The target is a histidine kinase from Planotetraspora silvatica.

Target sequence: MRARDLVSDFPTVTLDTPALEAARLLADRDLPGLIVVDDRNRPLTILPGTQVLRLAVPRYCQDDPALARVVDEAHADAFMRALGSKTVRECMPEQPRELAIAGSHATVLEMAALMARIHSPLVAVVDSGRLVGAVTLRALLDHVLAA

Starting minibinder sequence: SEEERERILESLALLYLLLDVLEDMYEEYEEEAEETEDEDMYEMYKEDMEEAEKYMEMAEQLIEKLEEILANQ

The two are predicted to dock like this:
Amino acid sequence: MRARDLVSDFPTVTLDTPALEAARLLADRDLPGLIVVDDRNRPLTILPGTQVLRLAVPRYCQDDPALARVVDEAHADAFMRALGSKTVRECMPEQPRELAIAGSHATVLEMAALMARIHSPLVAVVDSGRLVGAVTLRALLDHVLAA
Amino acid sequence: SEEERERILESLALLYLLLDVLEDMYEEYEEEAEETEDEDMYEMYKEDMEEAEKYMEMAEQLIEKLEEILANQ
């Protein structure tokens, strides 16, 4: 079993992607983060999900998701203004995290070792230096535990 | 068979590596939960910790089963 057998399509953003779009991807897909790529689809770094979601979700909505459904128009406008003025670049931490990267032929064991060494639950899979997708910790766990 | 034994040993190596990653994630979530003053974020991190613990328990149970199989060969 190799990276190409477990890789899944994984959402990406660029540094110029609006923060609202990034927040929508994180929330809709329940992701630990997003892979940041350049204009040639080469992976650069990871954008931690907590960094973007903290800015995008009003505090009272973070406390009670049911209350988020009743947020009035004024609060929705403030939420949209906070997101609409920012890009992924503006949400990045000062020291970007190291991105774990492997080729499509990497074994399951090699990917797990890389995750452990980098302290990352995610490995970006590349082919000829360009992103194909990712293998997540959940994907590896599901593979091993299904056996 | 010798092929089966080799597959079990590889699975054990993989499970131990994944436990290391899970432990790292658990500790990160725990630290973040201690640092946040946002109650919703705190609850989110606690849920992530619980998920990691569930996977760790499942992995440990499988390790025990596989090691028992090797011991009975």

All structures and effects described here are predictions from a model, and none has been checked by experiment.

## Mutant 1

What does E39D/Y55I do to the starting design? On the binder's second helix, Glu39 has no steady contact, while Tyr55 rests on the target's Leu141 and Leu145.

Prediction: The mutant is expected to bind far worse, with no reliable pose. Tyr55 is the likelier site of trouble, but there are no contacts to show why. The starting design remains the current lead.

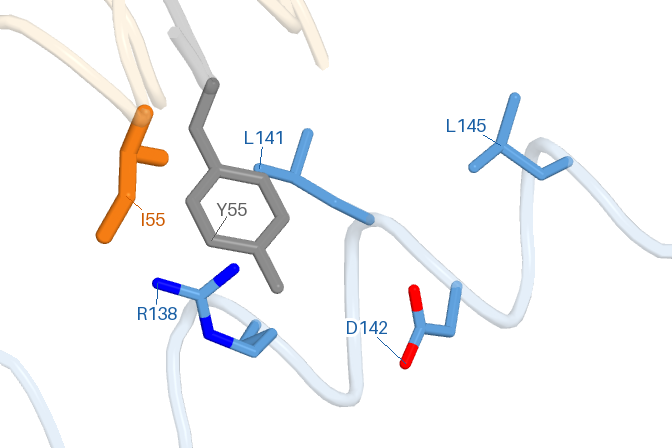
Y55I beside target Arg138, Leu141, Asp142 and Leu145, with the old side chain gray, the new one orange and target residues blue. Dashes in these pictures mark polar contacts in a single prediction; the text goes by what most predictions agree on, which may be fewer bonds.

## Mutant 2

Further along that helix, Leu62 lies against the target's Leu145. How does L62K fare?

Prediction: It is predicted to bind far better and becomes the current lead. Lys62 hydrogen-bonds to the backbone of target Ala147, so a flexible chain with a polar tip seems to suit this spot. Elsewhere, binder Glu32, Glu35 and Met41 gain contacts with target Thr50, Arg54 and Leu53 respectively, while binder Leu17 loses Leu109.

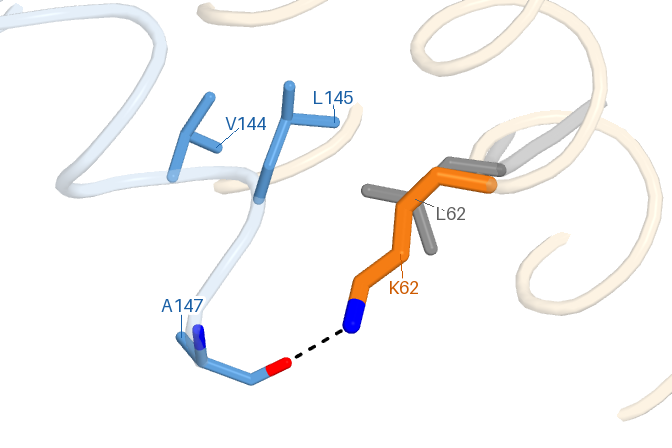
L62K with target Val144, Leu145 and Ala147.

## Mutant 3

On the binder's first helix, Leu14 touches the target's Val108, Leu109 and Val144, and Leu22 touches Leu137 and Leu141. What happens with L14I/L22I?

Prediction: Computed binding is about the same, and the current lead stays. Both isoleucines keep those partners, probably because their size and hydrophobicity match leucine's. Binder Leu17 also reaches target Ala116.

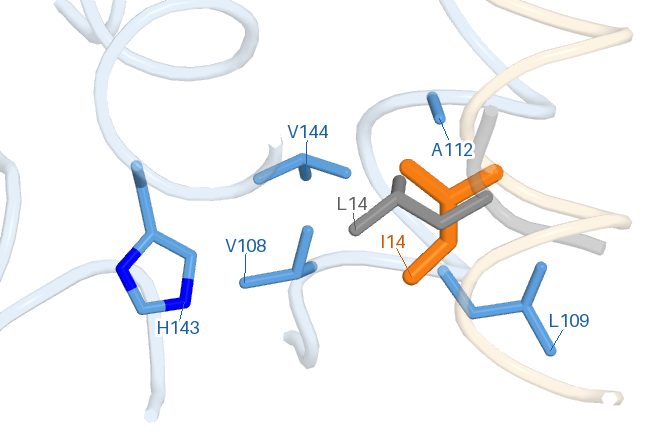
L14I among target Val108, Leu109, Ala112 and Val144.

## Mutant 4

Glu35, late in the first helix, forms a salt bridge with the target's Arg54. What follows from E35P?

Prediction: The mutant is predicted to bind about as well and is not kept. Pro35 has no steady partner, and binder Glu32 loses target Thr50 and Arg54, suggesting that these contacts contribute little.

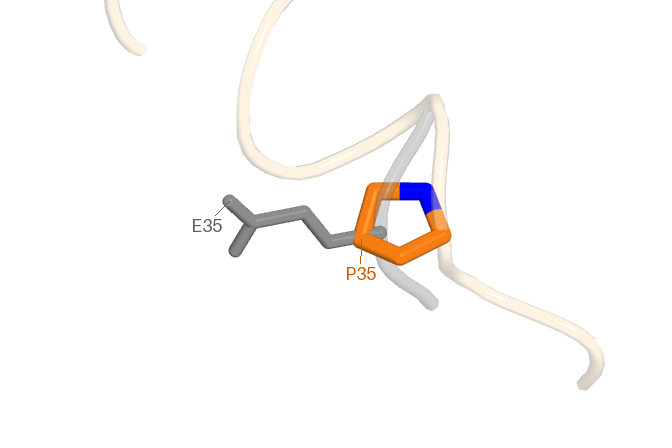
E35P, with the old binder laid onto the new pose.

## Mutant 5

How about L14H/L22F/E47D? Both leucines sit on hydrophobic target residues, including Val108 and Leu141, whereas binder Glu47 has no steady partner.

Prediction: Expected binding is far worse, no dependable pose emerges, and the mutant is dropped. Polar histidine may be badly matched to its neighbours, or phenylalanine may crowd its site; the changes cannot be separated.

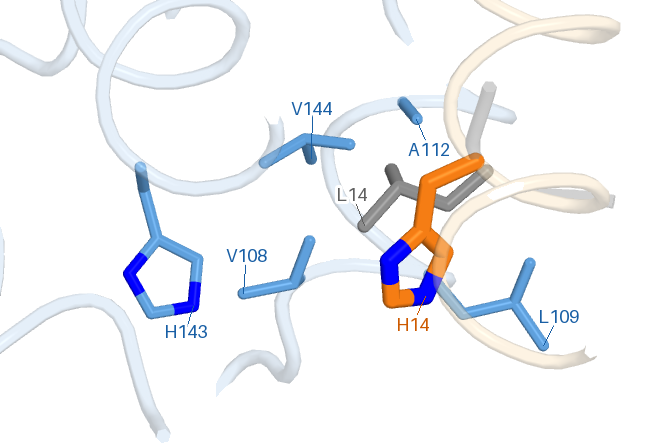
L14H among target Val108, Leu109, Ala112 and Val144.

## Mutant 6

Binder Tyr55 covers the target's Leu141 and Leu145 and hydrogen-bonds to Asp142. Met58 also touches Leu145, and Glu47 is free. Where does E47Y/Y55D/M58E leave the design?

Prediction: Modelled binding hardly moves, so the current lead stands. Asp55 keeps Leu141 and forms a salt bridge with target Arg138, which binder Glu51 loses. Glu58 still touches Leu145, and Tyr47 finds no partner. A ring at 55 thus appears optional, leaving mutant 1 unexplained.

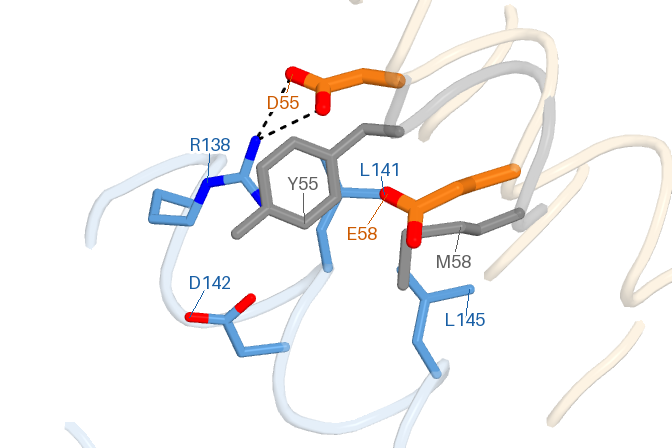
Y55D/M58E facing target Arg138, Leu141, Asp142 and Leu145.

## Mutant 7

What comes of L17E/L18S/L22F? Binder Leu17 lies over the target's Ala112 and Ala113, Leu18 meets Ala112, Leu137, Leu140 and Leu141, and Leu22 shares Leu137 and Leu141.

Prediction: This mutant is predicted to bind far worse, cannot be placed with confidence and is discarded. A charge and a small polar group probably fit poorly on this hydrophobic surface, though L22F, also present in mutant 5, may contribute.

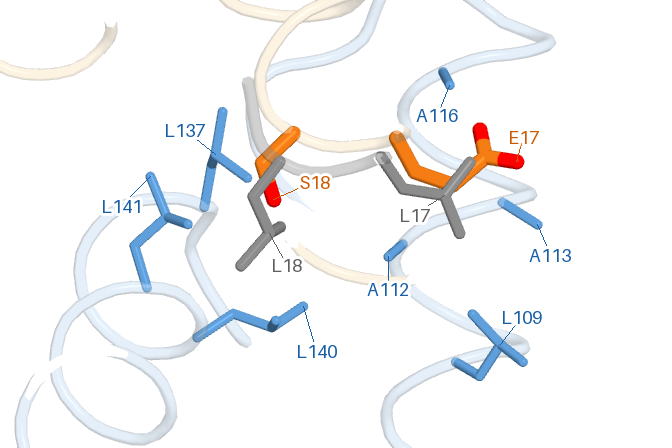
L17E/L18S near target Ala112, Ala113, Leu137, Leu140 and Leu141.

## Mutant 8

Binder Leu9 has no steady contact, Met41 touches the target's Leu53, and Lys62 bonds to the backbone of Ala147. What is the effect of L9E/M41L/K62L?

Prediction: Binding is computed to be far worse, and the current lead holds. Glu9 stays free and Leu41 keeps Leu53, while Leu62 exchanges the hydrogen bond for contact with target Leu145. Since this reverses mutant 2, position 62 is the likely cause.

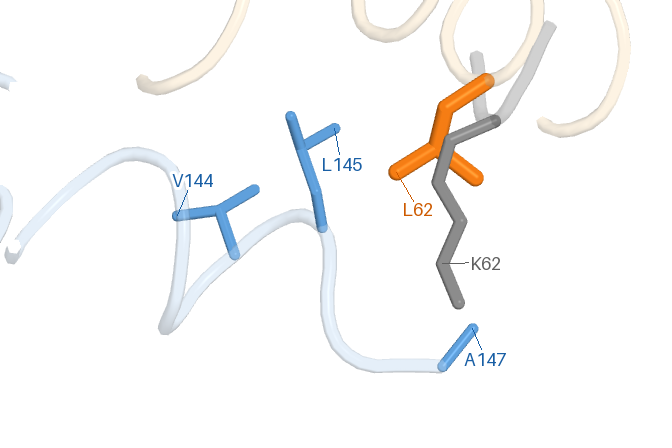
K62L with target Val144, Leu145 and Ala147.

## Mutant 9

Met41 and Met44, on the second helix, both lean on the target's Leu53. How does M41L/M44Y compare?

Prediction: The pair is predicted to bind better and becomes the current lead. Both new residues still touch Leu53. Less flexible side chains may cover it more snugly, but the contacts alone do not explain the gain or assign it to either change.

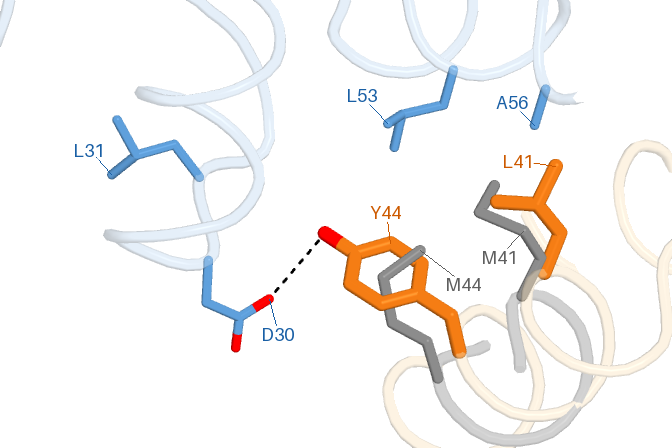
M41L/M44Y near target Asp30, Leu31, Leu53 and Ala56.

## Mutant 10

What should we expect from L14I/L17F/D48K? Binder Leu14 touches the target's Val108, Leu109 and Val144, Leu17 touches Ala112 and Ala113, and Asp48 sits near the like-charged Asp30.

Prediction: Modelled binding is better, making this the current lead. Ile14 keeps its partners, and Phe17 spreads onto target Leu109 and Ala116 as well. Lys48 forms a salt bridge with Asp30, although it lies near positive Arg138, and binder Lys62 now touches Leu145. Wider hydrophobic coverage and the reversed charge could both help.

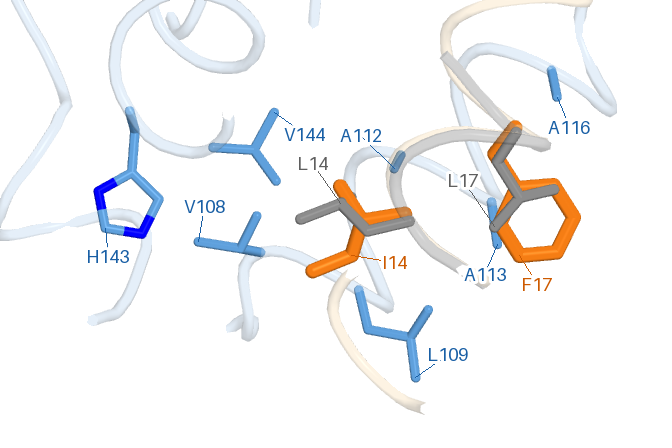
L14I/L17F against target Val108, Leu109, Ala112, Ala113, Ala116 and Val144.

## Mutant 11

Binder Glu32 touches the target's Thr50 and pairs with Arg54, while Asp40 has no steady contact. What does E32S/D40N do?

Prediction: Expected binding is essentially unchanged, and neither change is kept. Ser32 retains only Thr50 and Asn40 stays free, so the Arg54 salt bridge again looks dispensable.

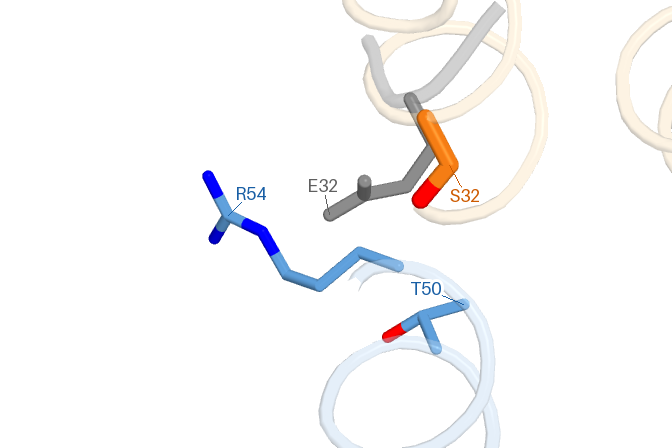
E32S beside target Thr50 and Arg54.

## Mutant 12

Ala13, on the first helix, only grazes the target's Leu109. What happens with A13F?

Prediction: It is predicted to bind about as well, so the current lead stays. The ring also just brushes Leu109, and binder Tyr44 loses target Leu53. Extra bulk here apparently finds little to cover.

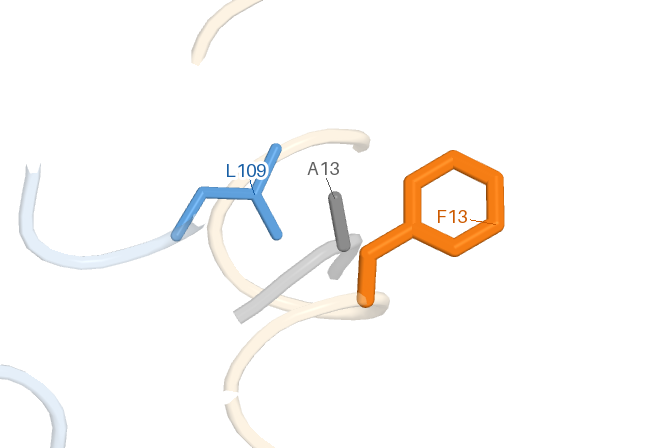
A13F next to target Leu109.

## Mutant 13

Binder Lys48 pairs with the target's Asp30, and Lys62 lies along Leu145. How does K48N/K62I fare?

Prediction: The mutant is expected to bind far worse and is set aside. Asn48 scarcely reaches Asp30, Ile62 still touches Leu145, and binder Glu28 loses its salt bridge to target Arg97. Either change could matter, though a purely hydrophobic residue at 62 also fared poorly in mutant 8.

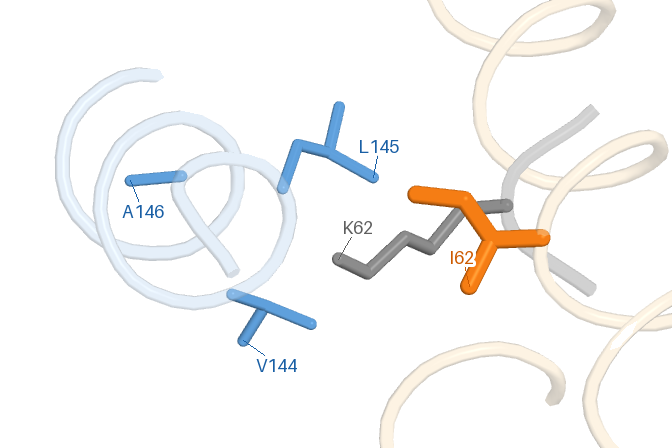
K62I with target Val144, Leu145 and Ala146.

## Mutant 14

Binder Leu22 rests on the target's Leu137 and Leu141. What is the effect of L22Q?

Prediction: Computed binding stays level, and the change is not kept. Gln22 holds only Leu137, while binder Asp24 and Glu28 lose packing with His119 and the bridge to Arg97, respectively. Position 22 seems to tolerate a polar side chain of similar size.

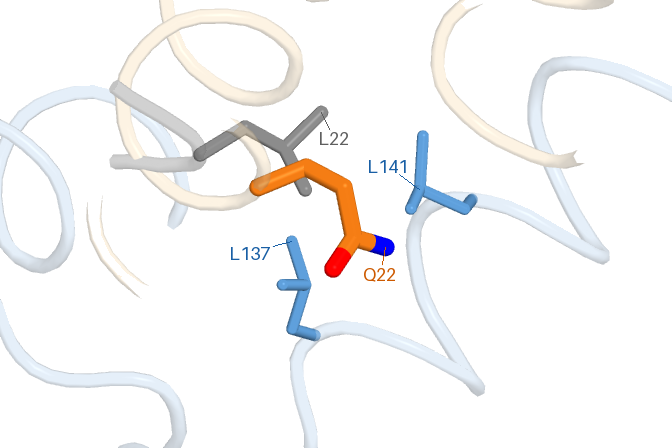
L22Q facing target Leu137 and Leu141.

## Mutant 15

What about E10F/E32R? Binder Glu10 skims the target's Leu109, and Glu32 contacts Thr50 and Arg54.

Prediction: This pair is predicted to bind worse and is dropped. Phe10 settles on Leu109, and Arg32 keeps Thr50 but brings positive charge near Arg54; binder Glu28 loses target Arg97. Since serine was tolerated at 32, repulsion is a likelier cause than the missing Arg54 bridge, though Phe10 cannot be excluded.

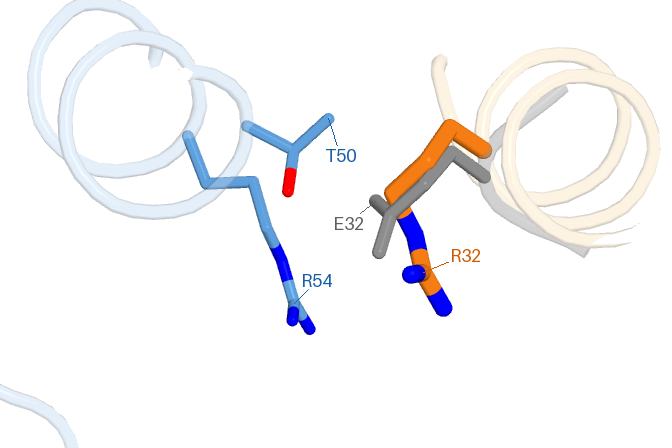
E32R beside target Thr50 and Arg54.

## Mutant 16

Binder Ile14 meets the target's Val108, Leu109 and Val144, and Phe17 spans Leu109, Ala112, Ala113 and Ala116. What follows from I14L/F17A?

Prediction: Modelled binding is worse, so the current lead remains. Leu14 keeps its partners, but Ala17 reaches only Ala112. Binder Ala13 gains target Leu109, and Lys62 loses Leu145. Leucine and isoleucine looked equivalent in mutant 3, which points to the lost ring.

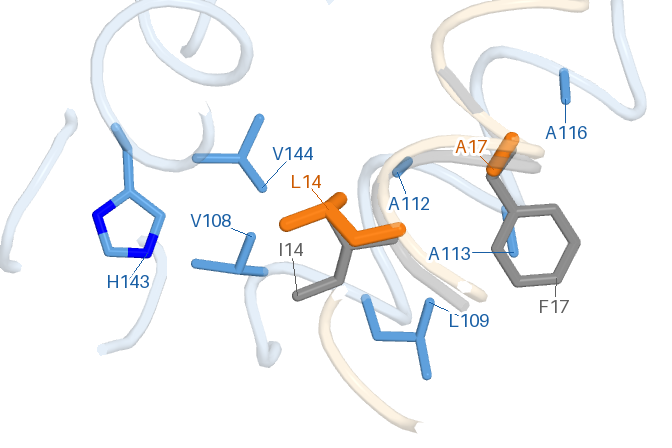
I14L/F17A against target Val108, Leu109, Ala112, Ala113, Ala116 and Val144.

## Mutant 17

How does L15F/D20G/M25Q compare? On the first helix, Leu15 touches the target's Val144, Asp20 grazes Ala116, and Met25 contacts Pro121 and Leu137.

Prediction: Little difference in binding is predicted, and the current lead stands. Phe15 adds target Leu145, Gly20 has no steady contact, and Gln25 keeps only Pro121. Binder Tyr44 gains a hydrogen bond to target Asp30, while Ile14 loses Val144. Gains and losses may cancel.

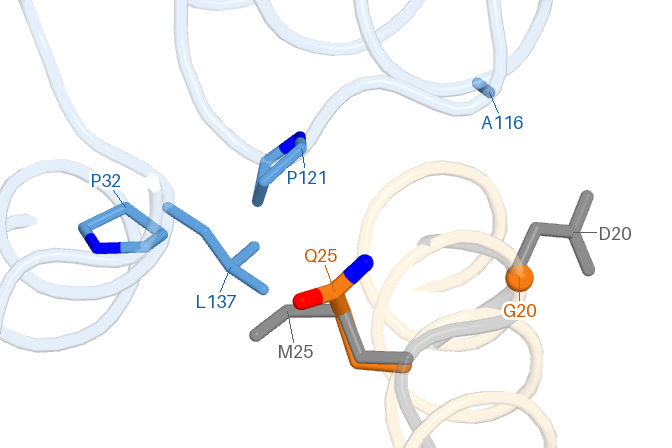
D20G/M25Q near target Pro32, Ala116, Pro121 and Leu137.

## Mutant 18

Binder Met58 and Lys62 both lie against the target's Leu145. What does M58Q/K62R do?

Prediction: The mutant is expected to bind about equally well and is not adopted. Both residues keep Leu145, and Arg62 hydrogen-bonds to the backbone of target Val144, Leu145 and Ala147, while binder Glu28 loses Arg97. Arginine plausibly fills lysine's role, being similarly long and positively charged.

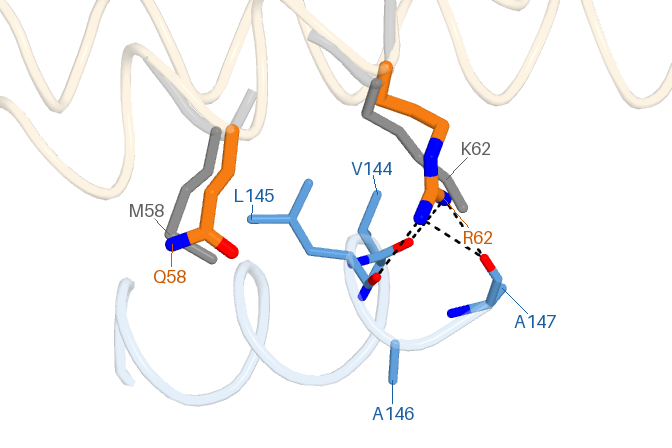
M58Q/K62R with target Val144, Leu145, Ala146 and Ala147.

## What the target wants

The best design overall is mutant 10, carrying L14I/L17F/M41L/M44Y/D48K/L62K. It is predicted to bind far better than the starting design, with a confidently modelled interface.

Final sequence: SEEERERILESLAILYFLLDVLEDMYEEYEEEAEETEDEDLYEYYKEKMEEAEKYMEMAEQKIEKLEEILANQ

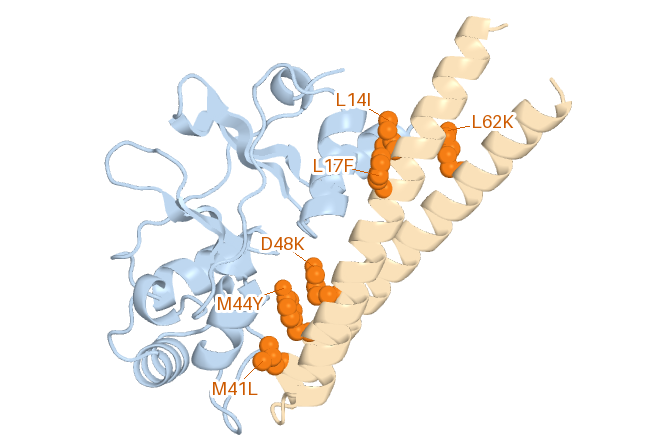
The final complex, with the target pale blue, the binder pale orange and side chains that differ from the start as orange spheres.

The predictions favor a hydrophobic face on the binder's first helix: leucine or isoleucine at 14, a large residue such as phenylalanine at 17, and Leu18 and Val21 alongside. These cover the target's helical patches from Val108 to Ala116 and from Leu137 to Val144.

On the second helix, they favor Leu41 with Tyr44 against target Leu53, and lysine at 48 opposite Asp30, though each was tried only alongside other changes. The clearest single preference is lysine over leucine at 62, near target Leu145 and Ala147, with arginine apparently serving too. Binder positions 22, 25, 55 and 58 can accept some polar residues.

The predictions argue against leucine or isoleucine at 62 and, less firmly because changes came together, against polar residues at 14, 17 and 18, alanine at 17, phenylalanine at 22, isoleucine at 55, and a positive charge at 32 facing the target's Arg54.